Tuning a nanobody against an SDR family oxidoreductase

The surface this nanobody covers is a patchwork of helices and loops on an SDR family NAD(P)-dependent oxidoreductase from the Terrabacteria group. Methionines, phenylalanines and other hydrophobic side chains lie there among polar and acidic ones. All the structures and binding effects described here come from computation, and none has been measured.

Target sequence: MQQNRKIDISVNNVAINFEMGNFTEMKWDQFLPKIEEEMKAAFVSTEAVLDVMKKQNYGKLIYISSSLSNNPMPGFIAHGTAKGALNSFVRFLAQELGTYNITANTIAPGMVETDLTKDTPLTEKEQAANFTPLGRIAQPVDVARVALYLASQQSNFVTGTYIPVSGGMEMN

Starting nanobody: QVQLQESGGGLVQAGGSLRLSCAVSGISSILFFMYWYRQAPGKQRELVAIILWDGSTGYADSAKGRFTISRDNTKNTVYLQMDNLKPEDTAVYYCNAANYVADYWGQGTQVTVSS

Predicted complex (target, then binder):
Amino acid sequence: MQQNRKIDISVNNVAINFEMGNFTEMKWDQFLPKIEEEMKAAFVSTEAVLDVMKKQNYGKLIYISSSLSNNPMPGFIAHGTAKGALNSFVRFLAQELGTYNITANTIAPGMVETDLTKDTPLTEKEQAANFTPLGRIAQPVDVARVALYLASQQSNFVTGTYIPVSGGMEMN
Amino acid sequence: QVQLQESGGGLVQAGGSLRLSCAVSGISSILFFMYWYRQAPGKQRELVAIILWDGSTGYADSAKGRFTISRDNTKNTVYLQMDNLKPEDTAVYYCNAANYVADYWGQGTQVTVSS
């Protein structure tokens, strides 16, 4: 009998293409799919772990949002709305699941270095200081370190929060 | 000094192709959401395409399937490949580099599609 299967951490992180456009030129069937897919992914991943976490009386739910949920840019109304809905979903989870010692938090990355950006000359990366107080764009490890904190017992009293990881480009 | 310089516009017959270029100087284009907009006479400027800092792309419905945005980091240049052009694509096309704190525009390049 398998007695001690543990699921301590759930991370929702999905890179999805989206329909872009300003509201005045966007149709419903271009707007809705990003929202539906984002919320379905969050809902299903949460549902999959919830019974185990409740029985454990312990869990760490971590969701990847976006600075675009709070900082509109042209063409991102579907994406930003979807991530805003995710932020709200997480706050409701935090309220309901606290009695089971389950935390639910969002991480909102800013610009993060990718393979496409790693060959950028140093002077151009130094110009990023005009956009972030910490003077650089993030690396994947900067986001991962926040996720590790939220996954650890060191964050046991942190729930229902939105945490920007942007070097100070976004402040809330 | 940040400058955006569009090129590659011109006159083309319906069904033809053009490739627009946006040469970015003074800063790396990867620090911005890079946009192509267009404006036909008497109409509002409309968003055509975007390329994100991570290389992902998005398109307005009017451009989807016919236009492709891309970036060459070694040349600090963003492109708009326009295929199967139609007379309704006739407009001035603008390159835009924007983020939460800065917003830069090129002067535009004319695209004219004859029937």
């Amino acid at each position: 009998m398998q007695q001690n299967r543990k699921i301590d951490i759930s991370v929702n992180n999905v890179a999805i293409n989206f329909e872009m456009g300003n509201f005045t030129e966007m149709k419903w069937d271009q707007f809705l799919p990003k929202i539906e897919e984002e919320m379905k992914a969050a809902f299903v991943s949460t549902e999959a772990v919830l019974d185990v976490m409740k029985k454990q009386n312990y869990g760490k739910l971590i969701y990847i949002s976006s600075s675009l949920s709070n900082n509109p840019m042209p063409g991102f109304i579907a994406h930003g709305t979807a991530k805003g809905a995710l932020n709200s979903f997480v706050r409701f989870l935090a309220q309901e699941l606290g009695t089971y010692n389950i935390t639910a938090n969002t991480i909102a990355p800013g610009m993060v270095e990718t393979d496409l950006t790693k060959d950028t000359p140093l002077t151009e990366k130094e110009q990023a200081a005009n956009f972030t107080p910490l003077g650089r764009i993030a690396q994947p490890v900067d986001v991962a370190r926040v996720a590790l904190y939220l996954a650890s017992q060191q964050s046991n009293f942190v729930t229902g929060t939105y945490i920007p990881v942007s070097g100070g480009m976004e402040m809330n | 000094q940040v400058q955006l310089q569009e090129s590659g516009g011109g006159l083309v017959q319906a069904g033809g192709s053009l490739r627009l270029s946006c040469a970015v100087s003074g800063i790396s284009s990867i620090l911005f959401f890079m946009y192509w907009y267009r404006q036909a006479p008497g109409k509002q400027r409309e968003l055509v395409a975007i390329i994100l800092w991570d290389g992902s792309t998005g398109y307005a419905d009017s451009a989807k399937g016919r236009f492709t945005i891309s970036r060459d980091n070694t040349k600090n240049t963003v492109y708009l490949q326009m295929d199967n052009l139609k007379p309704e694509d006739t407009a001035v096309y603008y390159c835009n580099a924007a983020n939460y704190v800065a917003d830069y525009w090129g002067q535009g390049t004319q695209v004219t599609v004859s029937s």

Residues are numbered sequentially along each chain, not by an antibody scheme. Each round makes one nanobody mutation in the current lead, initially the starting design, and is judged against that lead.

The first round tries F33Y in CDR1, where Phe33 rests against the target's Leu68, Met73 and Phe76. Predicted affinity after F33Y is essentially unchanged. Tyrosine keeps those partners and reaches Met111, while the nanobody's Ile30 gains target Ile137 and its Tyr100 loses target Leu68. The added hydroxyl seems tolerated without being useful, and Phe33 stays.

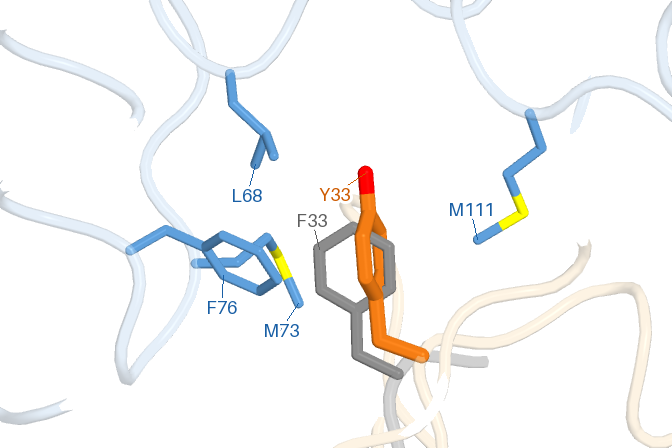
F33Y beside target Leu68, Met73, Phe76 and Met111, with the old side chain in gray, the new one in orange and target residues in blue. Throughout, dashed lines are the polar contacts of just the one model drawn; some don't hold up in repeat predictions, and the text doesn't count them.

Next comes S28T, at a CDR1 serine that lies against the target's Glu124. Modelled binding after S28T is much weaker. The mutant cannot be placed reliably on the target, so its contacts are unknown. Threonine's branch may crowd the site or strain the loop.

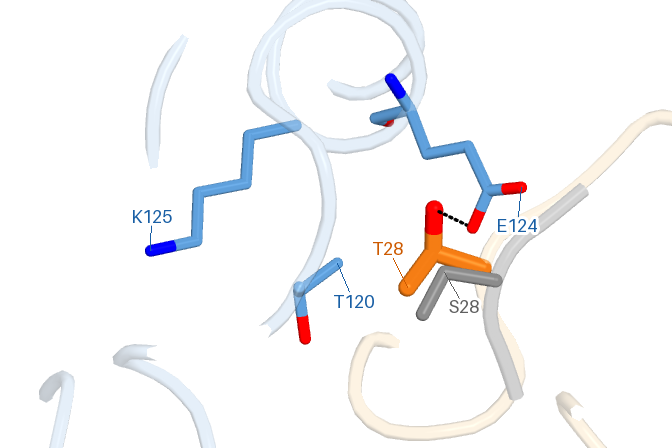
S28T with target Thr120, Glu124 and Lys125.

G26H gives a side chain to a CDR1 glycine whose backbone hydrogen-bonds to the target's Gln127. In the computational screen, G26H is predicted to leave binding about where it was. The bond survives, as a backbone interaction can, and nanobody Ser28 forms another to Gln127. The histidine ring apparently adds little and is not kept.

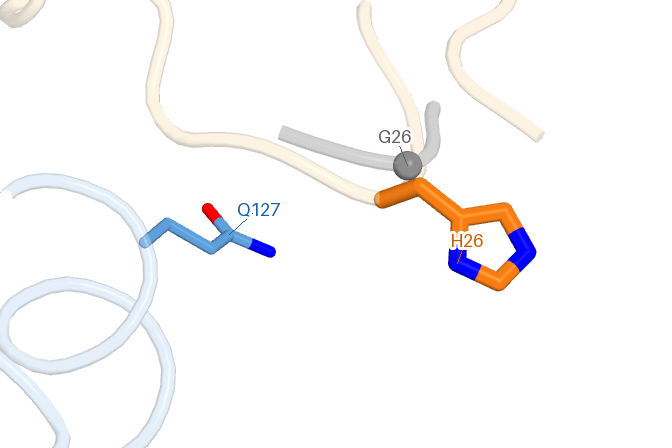
G26H with target Gln127.

Y100D alters CDR3, where Tyr100 hydrogen-bonds to the target's Ser67 and nestles against it and Leu68, Asn71, Met73 and Met169. Predicted affinity after Y100D is sharply reduced. No dependable model of the complex emerges. A short, charged aspartate probably cannot fill this largely hydrophobic site, and would be costly to bury there.

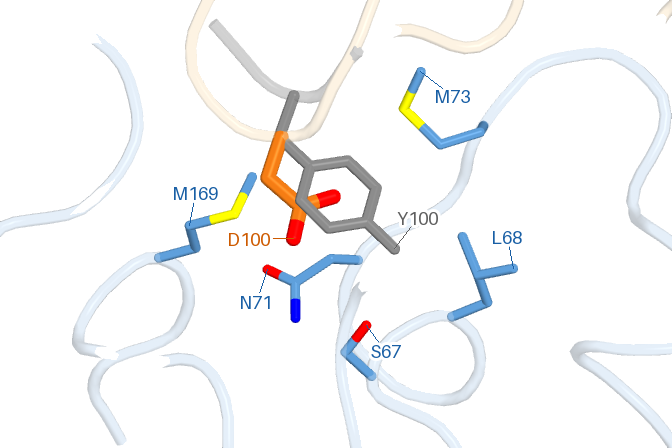
Y100D among target Ser67, Leu68, Asn71, Met73 and Met169.

Back in CDR1, I30R replaces an isoleucine that touches the target's Thr117 and Thr120. Computed binding after I30R is stronger. Arginine forms salt bridges with target Glu113 and Glu124 and also lies against the latter. Elsewhere, the Ser28 backbone bonds to target Gln127, while Tyr100 loses its hydrogen bond to target Ser67. A long, positive side chain reaching two carboxylates is the likely source of the gain, and this design becomes the current lead.

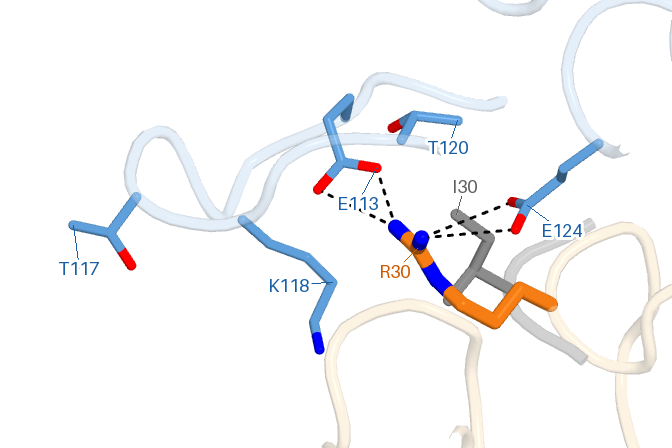
I30R with target Glu113, Thr117, Lys118, Thr120 and Glu124.

The next round tests N99Y, at a CDR3 asparagine that only grazes the target's Met73 and Phe131. The screen predicts that N99Y greatly weakens binding. The mutant's position on the target is uncertain. Light contact need not mean spare room, and the large ring may disturb the loop that presents Tyr100.

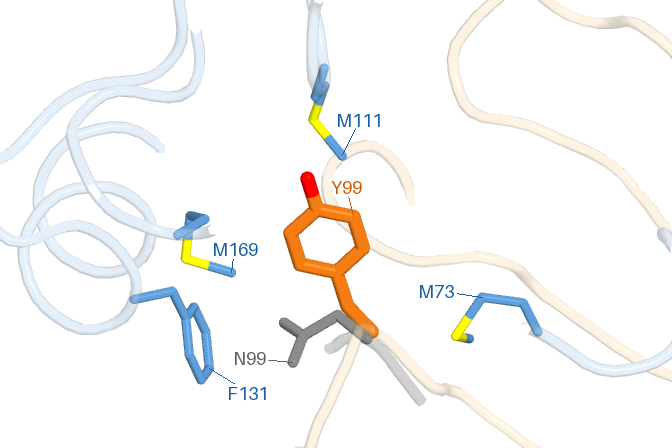
N99Y with target Met73, Met111, Phe131 and Met169.

Y100F removes the hydroxyl from Tyr100, which in the current lead touches the target's Ser67, Leu68, Asn71, Met73 and Met169 without a hydrogen bond. Predicted affinity after Y100F is about the same. Phenylalanine keeps all these neighbors. Together with the aspartate result, this suggests that the ring matters more than the hydroxyl. The lead retains tyrosine.

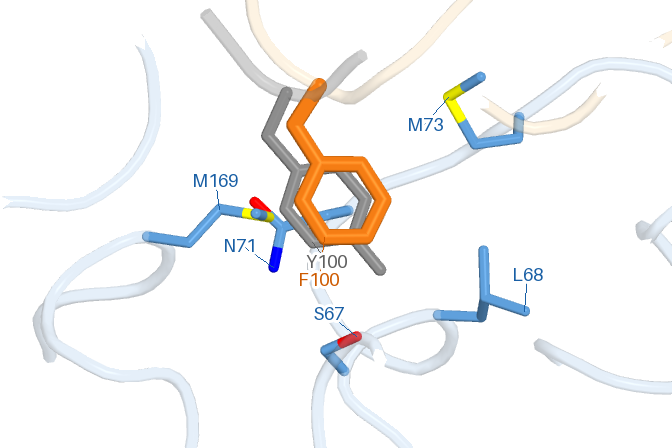
Y100F among target Ser67, Leu68, Asn71, Met73 and Met169.

R30L puts leucine in place of the arginine that pairs with the target's Glu113 and Glu124. Binding after R30L is expected to be far weaker. There is no trustworthy bound structure to inspect, but leucine cannot form salt bridges, and their loss is a plausible cause.

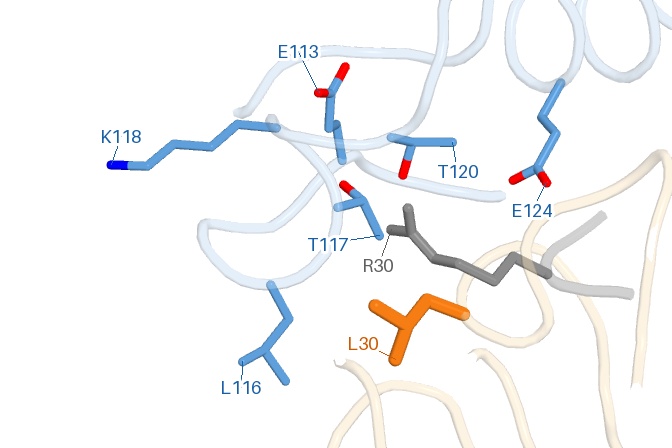
R30L with target Glu113, Leu116, Thr117, Lys118, Thr120 and Glu124.

Next door, L31F enlarges a leucine that now sits against the target's Glu124, Gln127, Ala128 and Phe131. The calculations predict that L31F weakens binding. Phenylalanine keeps those contacts and adds Met111 and Ile137, and Tyr100 regains its bond to target Ser67. However, the nanobody's Trp53 loses a hydrogen bond to the backbone of target Val112. The bulkier ring may nudge the interface out of alignment, a reminder that touching more is not always fitting better.

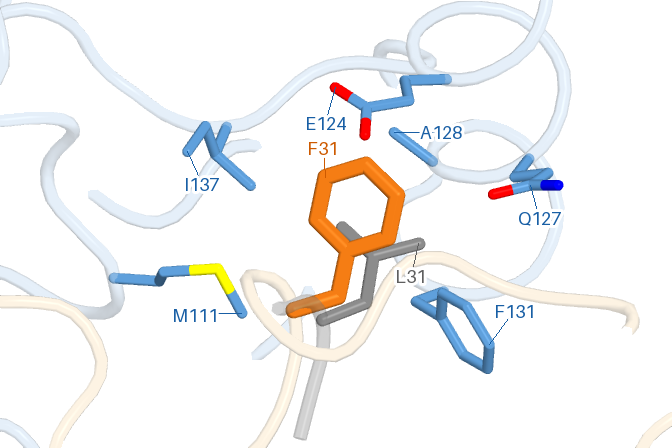
L31F with target Met111, Glu124, Gln127, Ala128, Phe131 and Ile137.

F33W revisits Phe33, which in the current lead contacts the target's Met73 and Phe76. Predicted affinity after F33W is greatly reduced. The modelling settles on no convincing complex. Since tyrosine was tolerated here, the site may accept a single ring but lack the width for tryptophan's fused pair.

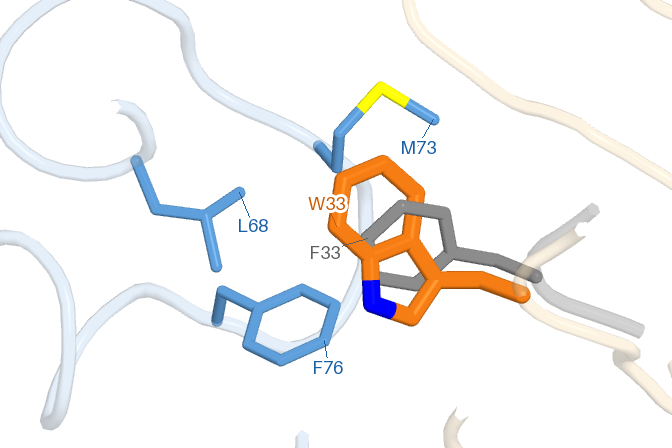
F33W with target Leu68, Met73 and Phe76.

Y104V shrinks a CDR3 tyrosine that just brushes the target's Phe131. Modelled binding after Y104V is weaker. Valine has no consistent contact with the target, nanobody Ala102 lets go of Phe131, and the bond from Trp53 to target Val112 disappears. Tyr104 may contribute indirectly by supporting the shape of CDR3.

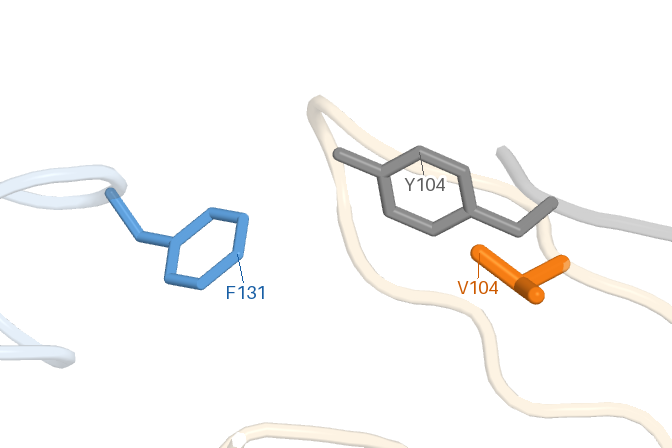
Y104V with target Phe131.

In CDR2, Y59M replaces a tyrosine in marginal contact with the target's Met20. Y59M is predicted to make little difference to binding. Methionine is just as peripheral. Tyr100 recovers its bond to target Ser67, while Arg30 loses its packing on target Glu124 but keeps the salt bridges. Position 59 seems to contribute little with either residue, and tyrosine stays.

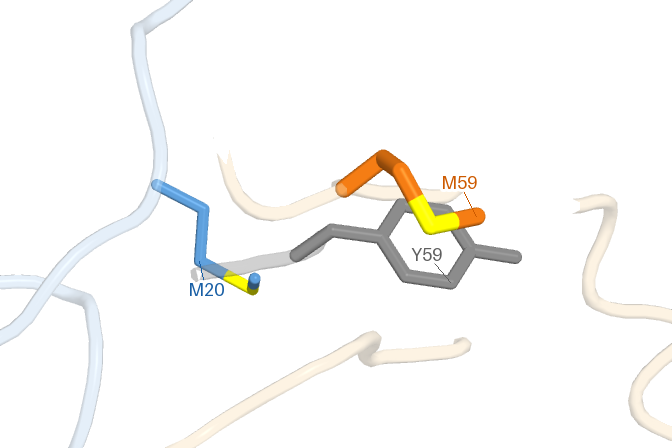
Y59M with target Met20.

R30V places a small, branched side chain where Arg30 bridges the target's Glu113 and Glu124. Predicted affinity after R30V falls steeply. Valine touches Thr117 and Thr120, as the original isoleucine did, and the salt bridges are gone. Leu31 gains target Ile137, but Ile27 leaves target Gln127 and Trp53 loses its bond to target Val112. With isoleucine, leucine and valine all trailing arginine, charge and reach appear to be what this position rewards.

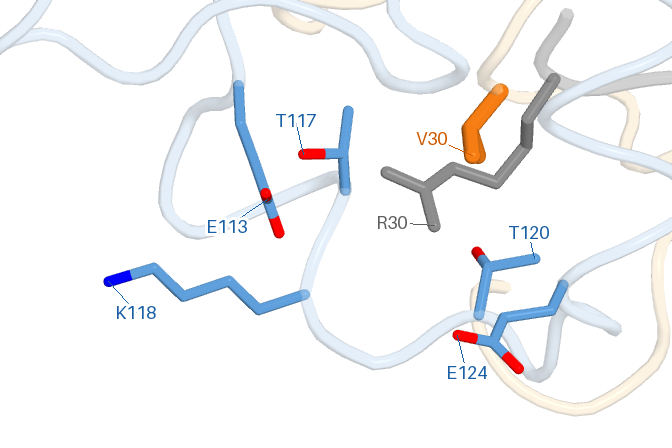
R30V with target Glu113, Thr117, Lys118, Thr120 and Glu124.

S56W puts tryptophan at a CDR2 serine that makes no lasting contact with the target. Computed binding after S56W is stronger. The new ring lies against target Phe18 and Phe76, and Tyr100 again hydrogen-bonds to target Ser67. That bond also returned in rounds with no predicted gain, so covering aromatic surface beyond serine's reach is the likelier explanation. This design, carrying Arg30 and Trp56, becomes the current lead.

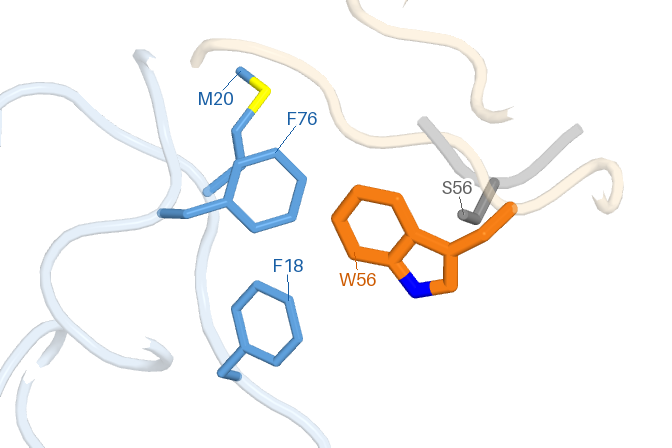
S56W with target Phe18, Met20 and Phe76.

I27V trims a CDR1 isoleucine that leans on the target's Gln127 and Phe131. The screen predicts that I27V leaves binding roughly unchanged. Valine only skims those residues, which suggests that close packing here is worth little. Ile27 is retained.

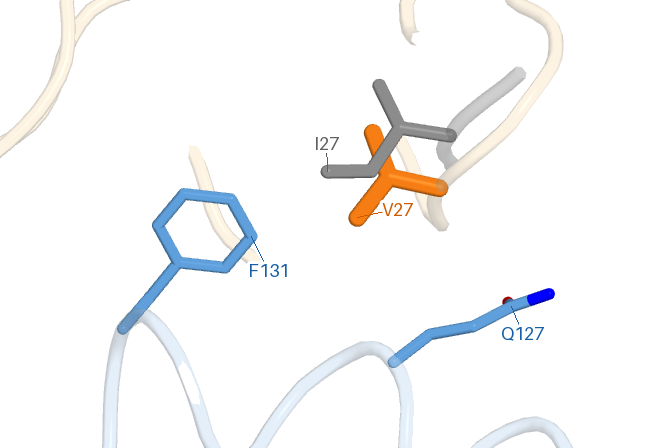
I27V with target Gln127 and Phe131.

The best design overall carries I30R and S56W. It is predicted to bind far better than the starting nanobody, although confidence in its modelled interface is only moderate.

Final nanobody: QVQLQESGGGLVQAGGSLRLSCAVSGISSRLFFMYWYRQAPGKQRELVAIILWDGWTGYADSAKGRFTISRDNTKNTVYLQMDNLKPEDTAVYYCNAANYVADYWGQGTQVTVSS

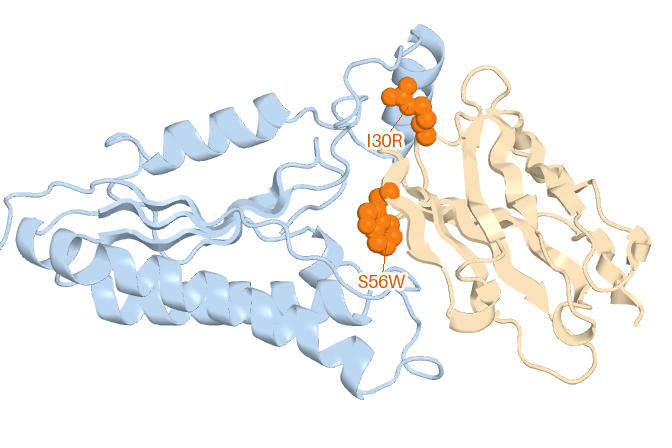
The whole final complex, with the target in pale blue, the nanobody in pale orange and the side chains changed by I30R and S56W as orange spheres.

The predictions favor a binder that meets this target's acidic patch with positive charge and its hydrophobic patches with rings of the right size. Position 30 does best with arginine, reaching target Glu113 and Glu124, and position 56 benefits from tryptophan against target Phe18 and Phe76. Phenylalanine or tyrosine suits both position 33, beside target Met73 and Phe76, and position 100, among target Leu68, Met73 and Met169. The nanobody's Trp53, against target Met111 and Val112, and its Phe32, Val101 and Ala102, around target Phe131, also carry the modelled interface, though none was varied.

Positions 26, 27 and 59 tolerate the substitutions tried. The predictions argue against aliphatic residues at 30, aspartate at 100, shrinking Tyr104 to valine, and the added bulk of threonine at 28, phenylalanine at 31, tryptophan at 33 or tyrosine at 99.